# Substitutions in a nanobody designed against an acylphosphatase

The target was acylphosphatase from Candidatus Marinimicrobia.

Target sequence: MKINVKMTVQGVVQGVGFRYFAMRKAAMFQVFGFVQNLDNGDVYIEAEGEEGLVNDFVREIQIGPMFGTVTDVIKNRSEKLVGYHRFEVRF

Starting nanobody, numbered sequentially along the chain: QVQLVESGGGSVQAGGSLRLSCAASGTTSGIVELGWFRQAPGKEREGVAALDRNIDFTYYADSVKGRFTVSLDNAKNTVYLQMNSLKPEDTALYYCAAYVVRPTRRGRRSATMYWGQGTQVTVSA

Modelled complex:
């Protein structure tokens, strides 16, 4: 079953390589969507794919890269798909 | 338990180079990233360079991009920091760090940072 998860990632998450960390993890779990920095210092992610693999991706995002600190992840799970075909960094 | 031993620090004139080494030992199977932090007197510790053991992911602080290179010898569990074109503002205590991720109950994961004792780098004008 495929799902879509939208995430707002809070903490020390900009300027620490987070967007590239997310892109590499998305490739690992065959997750499609995008990642972008928000003006308020948060990172926003949409992730779409097989439920088990999306859940694994979310767990990696909750950990984050070693230079960052993830303090919270606000998640919205849906079974309605956007239909992404790649994972990209958006500005 | 992970133990980290740094070496290669010292004094150098501006424009010079140093190479730091950090050997990881103990229970190293959970290490996912290895890297370097530094702390100058009166400043907070900051990340310098890091790499993932298993995938092609490296990260550098903007202040060191193009001058420093992090690398890993996986067989020796040893991370290196090649520091070129050194400046007085690079003067700091440099720490090796290992980022260890382990599974917890119910498929959750946790992260722990292990630190070396630090090695001093001093760059004179």
């Amino acid at each position: 079953m495929k799902i879509n998860v939208k995430m707002t990632v809070q903490g020390v998450v900009q300027g620490v390589g987070f967007r590239y960390f997310a892109m590499r993890k998305a490739a690992m779990f065959q997750v499609f969507g995008f990642v972008q920095n928000l003006d308020n210092g948060d990172v926003y992610i949409e992730a779409e794919g097989e439920e088990g693999l999306v859940n694994d991706f979310v767990r990696e995002i909750q950990i984050g890269p070693m230079f960052g600190t993830v303090t919270d992840v606000i998640k919205n799970r849906s079974e309605k798909l956007v239909g992404y075909h790649r994972f990209e960094v958006r500005f | 338990q992970v133990q980290l031993v740094e070496s290669g620090g010292g004094s150098v004139q501006a424009g010079g180079s140093l190479r730091l080494s950090c050997a990881a030992s103990g229970t190293t199977s959970g290490i996912v990233e290895l890297g370097w932090f530094r702390q100058a007197p009166g400043k907070e510790r900051e990340g310098v360079a890091a790499l993932d053991r298993n995938i092609d992911f490296t990260y550098y602080a903007d202040s060191v991009k193009g001058r420093f290179t992090v690398s890993l010898d996986n067989a020796k569990n040893t991370v290196y920091l090649q520091m070129n074109s050194l400046k007085p503002e690079d003067t700091a205590l440099y720490y090796c760090a290992a980022y260890v991720v382990r599974p917890t109950r119910r498929g959750r994961r946790s992260a722990t940072m292990y630190w070396g004792q630090g090695t001093q780098v001093t760059v004179s004008a």

All structures and outcomes reported here were predicted by computation, and none was measured.

## 1. L34N + Y59W + S110L

This mutant was a poorer predicted binder than its parent, the starting design. In CDR2, Y59 had hydrogen-bonded to the backbone of target G15. Tryptophan kept the packing against target V16, G17 and F67 but lost that bond, a possible cost of removing the hydroxyl. CDR1 position 34 still only grazed target M66, and CDR3 position 110 lost its faint contact with target I63.

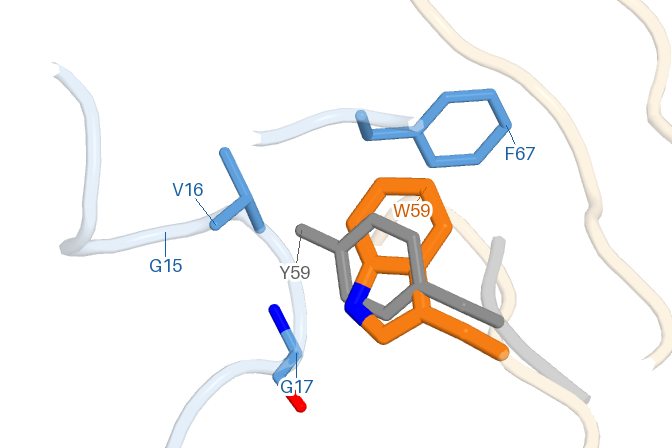
Y59W beside target G15, V16, G17 and F67, with the old side chain in gray, the new one in orange and target residues in blue. In every panel, a dashed line is a polar contact in that particular model; the text counts only contacts that most of the models share.

## 2. E33S + Y59R + V101R

The calculation strongly disfavored this combination. In the parent, E33 in CDR1 packed against target M66 and hydrogen-bonded to its backbone, while V101 in CDR3 lay against target I63. Shortening the former and placing charges at nonpolar contacts may both have hurt, but no reliable binding mode emerged to show this.

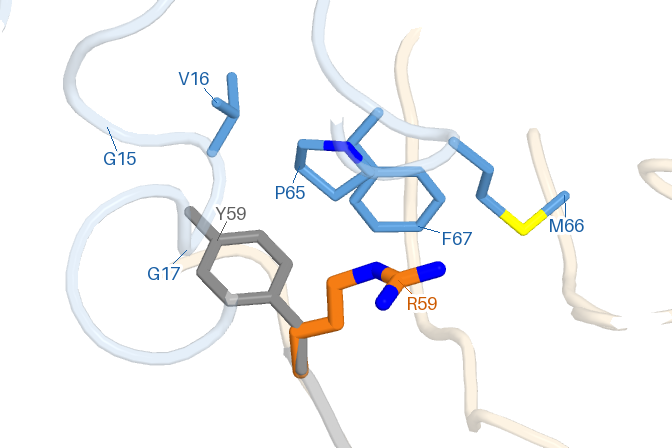
Y59R, overlaid on the parent's pose, near target G15–G17 and P65–F67.

## 3. I55Y + A97G + A111V

These substitutions were expected to hurt binding. I55 in CDR2 had rested against R24 and M28 of a target helix, whereas tyrosine only brushed R24, suggesting a poorer fit. In CDR3, G97 remained marginal to target M66, and V111 retained the contact with target I63.

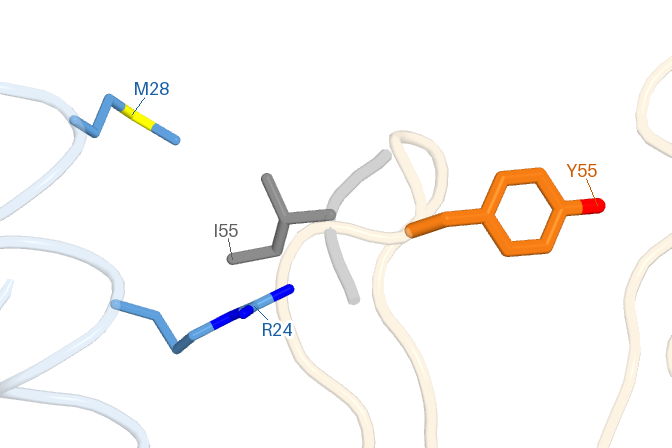
I55Y beside target R24 and M28.

## 4. G107W + S110F + A111F

The mutant was a much poorer predicted binder and could not be placed confidently on the target. Aromatic rings replaced small CDR3 residues that had skimmed target R59 (G107) or lain near target I63 (S110 and A111). Crowding or an altered loop shape was a plausible cause.

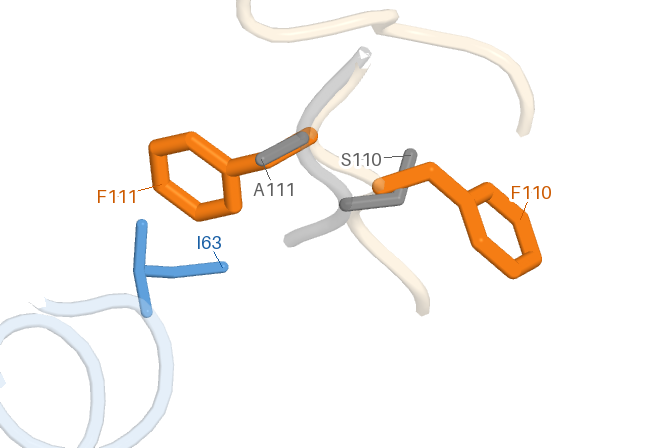
A111F and S110F, overlaid on the parent's pose, near target I63.

## 5. A97I + Y99W + R109K

This CDR3 mutant was heavily disfavored by the calculation, and its pose was uncertain. Y99 had hydrogen-bonded to the backbone of target I63 and G64 and packed against I63, P65 and M66. R109 had formed a salt bridge with target E60. Lysine preserved that positive charge, but added bulk at binder positions 97 and 99 may have been hard to accommodate near target M66.

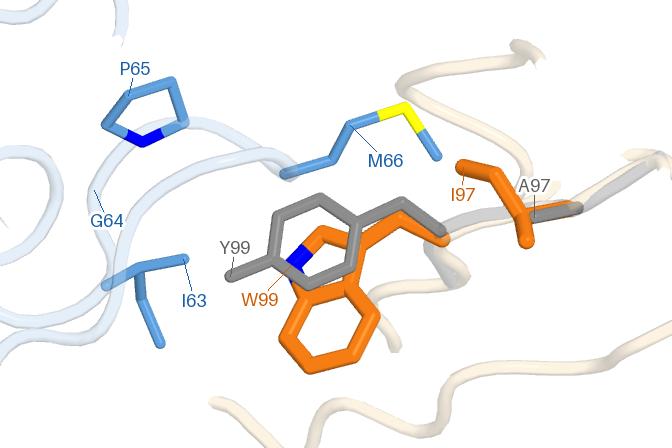
Y99W and A97I, overlaid on the parent's pose, near target I63–M66.

## 6. A111R

This substitution left predicted binding essentially unchanged and was not retained. Alanine had packed against target I63, while arginine reached loosely toward I63, G68 and T69 without a firm contact. Packing against target M66 shifted from binder A50 to framework residue F37.

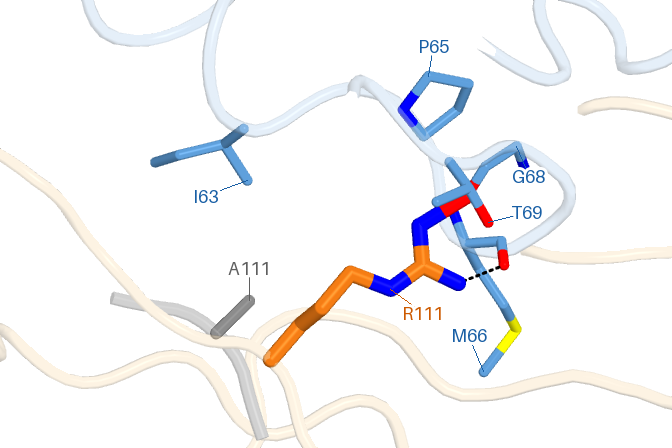
A111R beside target I63, P65, M66, G68 and T69.

## 7. G35Y + I55L + R109Y

Predicted binding fell sharply, and no dependable pose was found. G35Y put a large ring at a CDR1 position bordering target M66, and R109Y removed the charge that had paired with target E60. Either could have outweighed the conservative I55L change beside target R24 and M28.

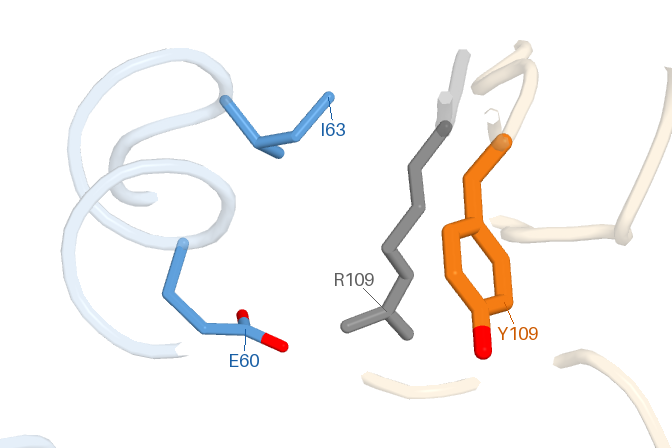
R109Y, overlaid on the parent's pose, near target E60 and I63.

## 8. E33L + A50M + F57V

This mutant was also strongly disfavored, with no trustworthy complex to inspect. Leucine could not supply the side-chain hydrogen bond of E33 to target M66. In CDR2, methionine added bulk where A50 met target M66 and F67, and valine removed the ring that had contacted target Y20, F21 and R24.

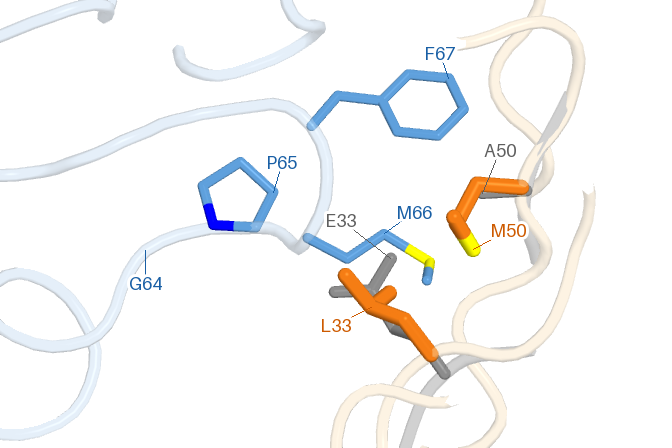
E33L and A50M, overlaid on the parent's pose, near target G64–F67.

## 9. I55D + Y99H + A111R

This mutant was a better predicted binder and became the parent. D55 replaced nonpolar packing with a salt bridge to target R24, which binder D52 now also engaged. H99 kept only the packing against target M66, and R111 hydrogen-bonded to the backbone of target G68.

Elsewhere, binder Y59 bonded to the backbone of target G17 and binder F37 met target M66, while the contacts of binder D56 with target R24 and binder F57 with target F21 disappeared. Because A111R alone had been neutral, charge pairing at R24 was an attractive explanation, although I55D was not isolated.

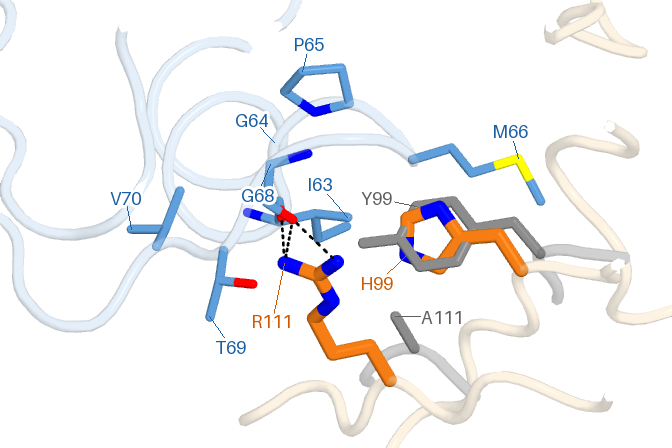
Y99H and A111R beside target I63–M66 and G68–V70.

## 10. Y59R + R111S

The pair was disfavored relative to the new parent. Arginine at binder position 59 hydrogen-bonded to the backbone of target V16 instead of G17 and still packed against V16 and F67. Serine, probably too short to reach target G68, made no lasting contact. Binder H99 also lost its packing against target M66.

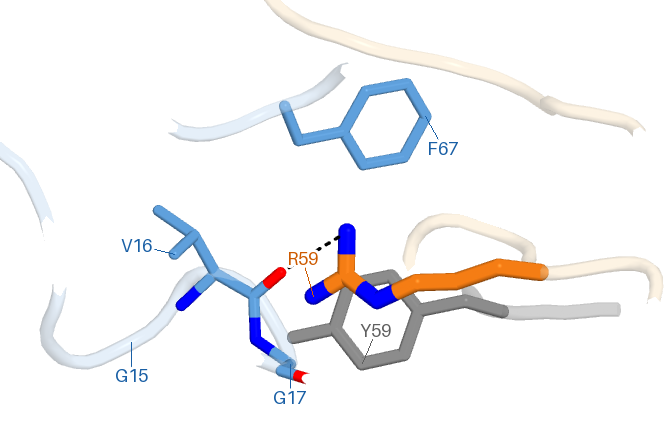
Y59R beside target G15–G17 and F67.

## 11. N54S + F57Y

The calculation favored this CDR2 pair, and both substitutions were carried forward. N54 had only grazed target M28, whereas serine hydrogen-bonded to target K25, and Y57 preserved the ring packing against target R24. Binder Y59 left target V16 and G17 and bonded to the backbone of M66. The gain may have reflected the new polar contact or this rearrangement.

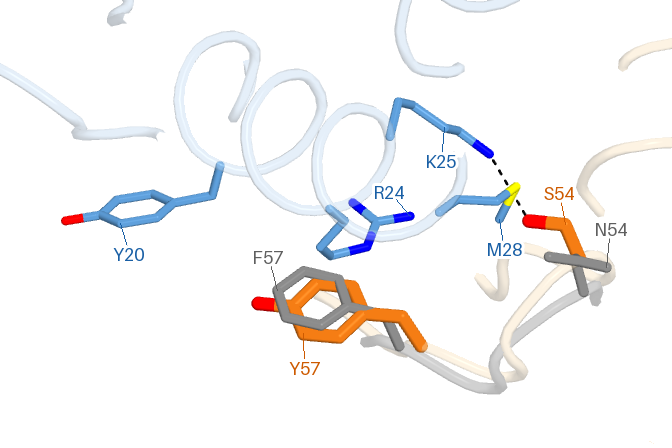
F57Y and N54S beside target Y20, R24, K25 and M28.

## 12. H99S

H99S improved predicted binding and was incorporated into the parent. Serine largely gave up the packing of histidine against target M66, but binder R111 gained a hydrogen bond to the backbone of target P65. A smaller residue may have let CDR3 settle against this target loop, consistent with the poor showing of the mutant containing Y99W.

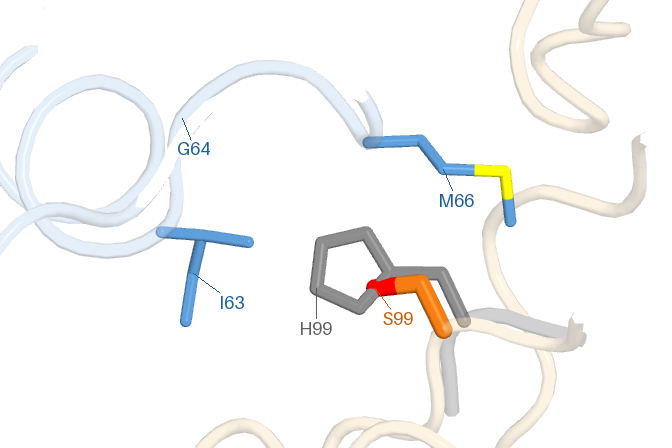
H99S beside target I63, G64 and M66.

## 13. S54Q + R109D

The calculation treated this mutant as roughly equivalent to the parent, which was kept. Q54 maintained the hydrogen bond to target K25, added one to target E60 and packed against M28. The charge reversal at binder position 109 exchanged contacts with target E60 and I63 for a salt bridge with target R59. Gains and losses may have cancelled.

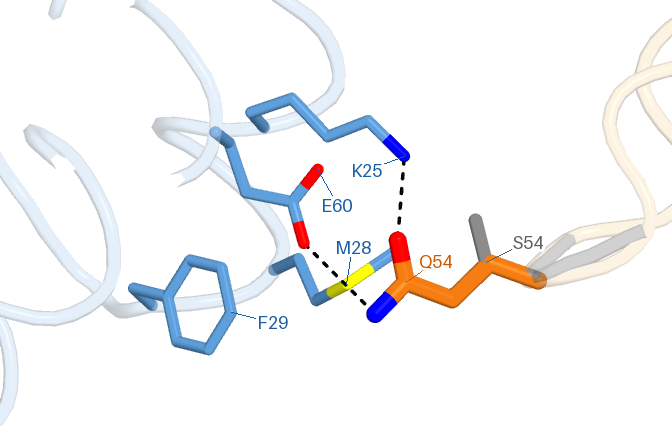
S54Q beside target K25, M28, F29 and E60.

## 14. Y57R + Y59F

These substitutions were expected to hurt binding severely. R57 still packed against target R24 but brought like charges together. F59, lacking a hydroxyl, lost the bond to the backbone of target M66 and lay against V16, G17 and F67. Binder S54 also lost its bond to target K25. Repulsion and lost hydrogen bonding were both plausible causes.

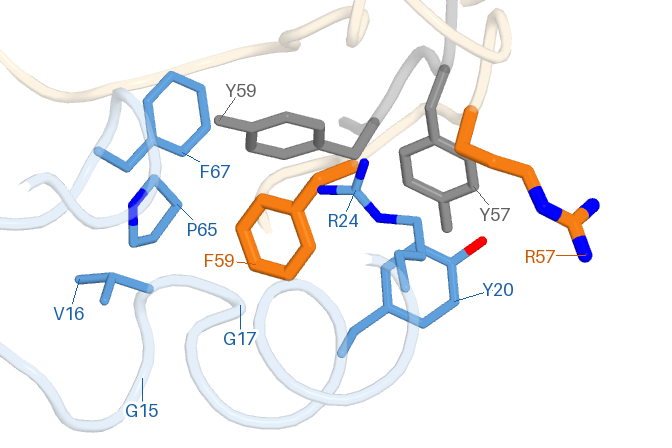
Y59F and Y57R near target G15–G17, Y20, R24, P65 and F67.

## 15. E33L

This single substitution gave a far poorer predicted binder. Leucine still packed against target M66 but could not hydrogen-bond to its backbone. Binder Y59 also lost its bond to that backbone, turning to target R24 and P65. The carboxylate therefore appeared to anchor the target loop, in keeping with the earlier mutants that lacked E33.

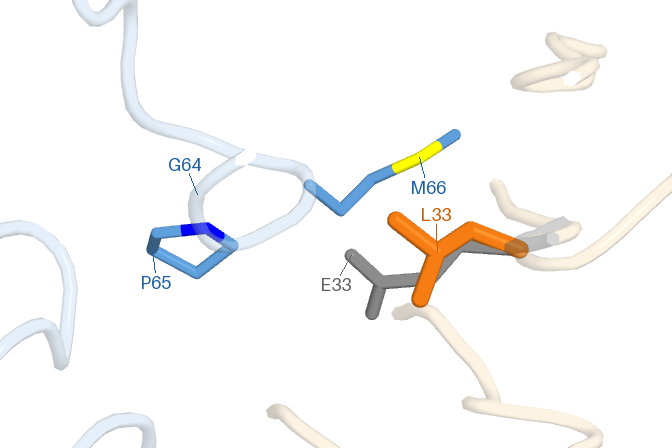
E33L beside target G64, P65 and M66.

## 16. L34I + V101Y + R111K

The calculation disfavored this mutant. I34 remained peripheral to target M66, and Y101 kept the packing against target I63 while adding a hydrogen bond to E60. K111 reproduced the contacts of arginine with target I63, P65 and G68. The contacts did not explain the decline.

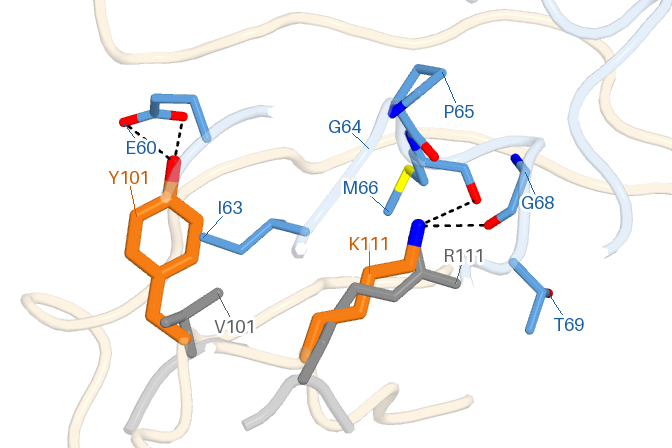
R111K and V101Y near target E60, I63–M66, G68 and T69.

## 17. S54I + Y59L

Binding was predicted to weaken with this pair. I54 lost the hydrogen bond to target K25 and merely skimmed M28. L59 still packed against target F67 but lost the bond to the M66 backbone. Removing these hydroxyls probably cost more than the nonpolar replacements returned.

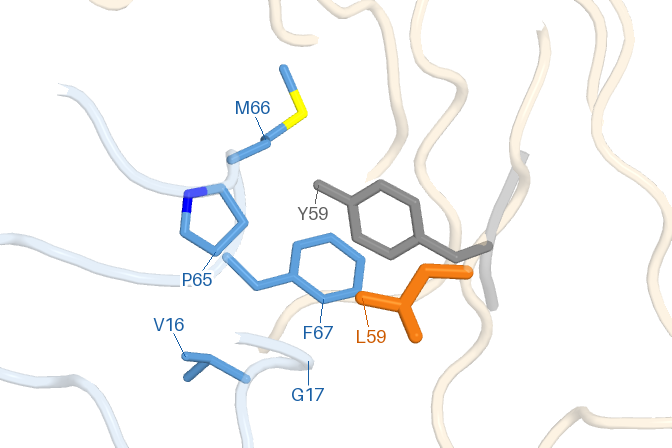
Y59L near target V16, G17 and P65–F67.

## The final design and what the target favored

The best design was mutant 12, which carried N54S + I55D + F57Y + Y99S + A111R. It was a far better predicted binder than the starting nanobody, and its interface was modelled with confidence.

Final sequence: QVQLVESGGGSVQAGGSLRLSCAASGTTSGIVELGWFRQAPGKEREGVAALDRSDDYTYYADSVKGRFTVSLDNAKNTVYLQMNSLKPEDTALYYCAASVVRPTRRGRRSRTMYWGQGTQVTVSA

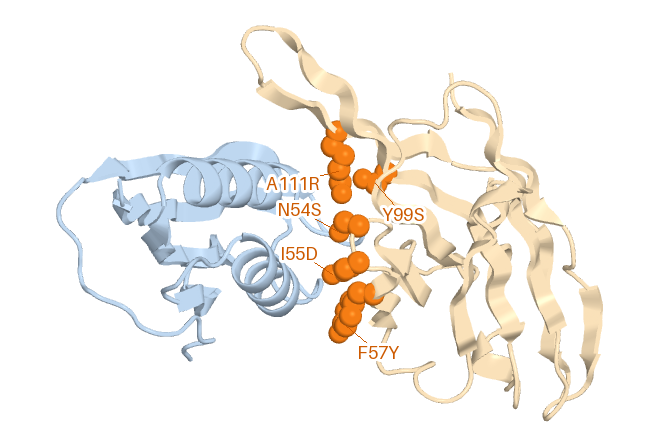
The final complex, with the target in pale blue, the binder in pale orange and side chains that differ from the start as orange spheres.

At the target's G64–G68 loop, the predictions favored nonpolar packing combined with hydrogen bonds to the backbone. Binder F37, A50, Y59 and M113 packed against target M66 or F67, while binder E33, Y59 and R111 supplied the bonds. Glutamate at 33 and a small serine at 99 had the clearest support, since each was tested by a single substitution. Every mutant that replaced Y59 fared worse, although each carried other changes.

At target R24 and K25, the predictions favored acidic and polar CDR2 residues: D52 and D55 for salt bridges and a hydrogen-bonding side chain at 54, with the ring of Y57 against R24. Target I63 was covered by binder V101, R109 and R111. R109 also paired with target E60, although a mutant with aspartate there, paired with target R59, fared about as well.

The calculations argued against replacing E33 or Y59. More tentatively, because these changes came in combinations, they disfavored a positive charge at binder position 57 and bulky residues at the small binder positions 35, 50, 97 and 99 around target M66.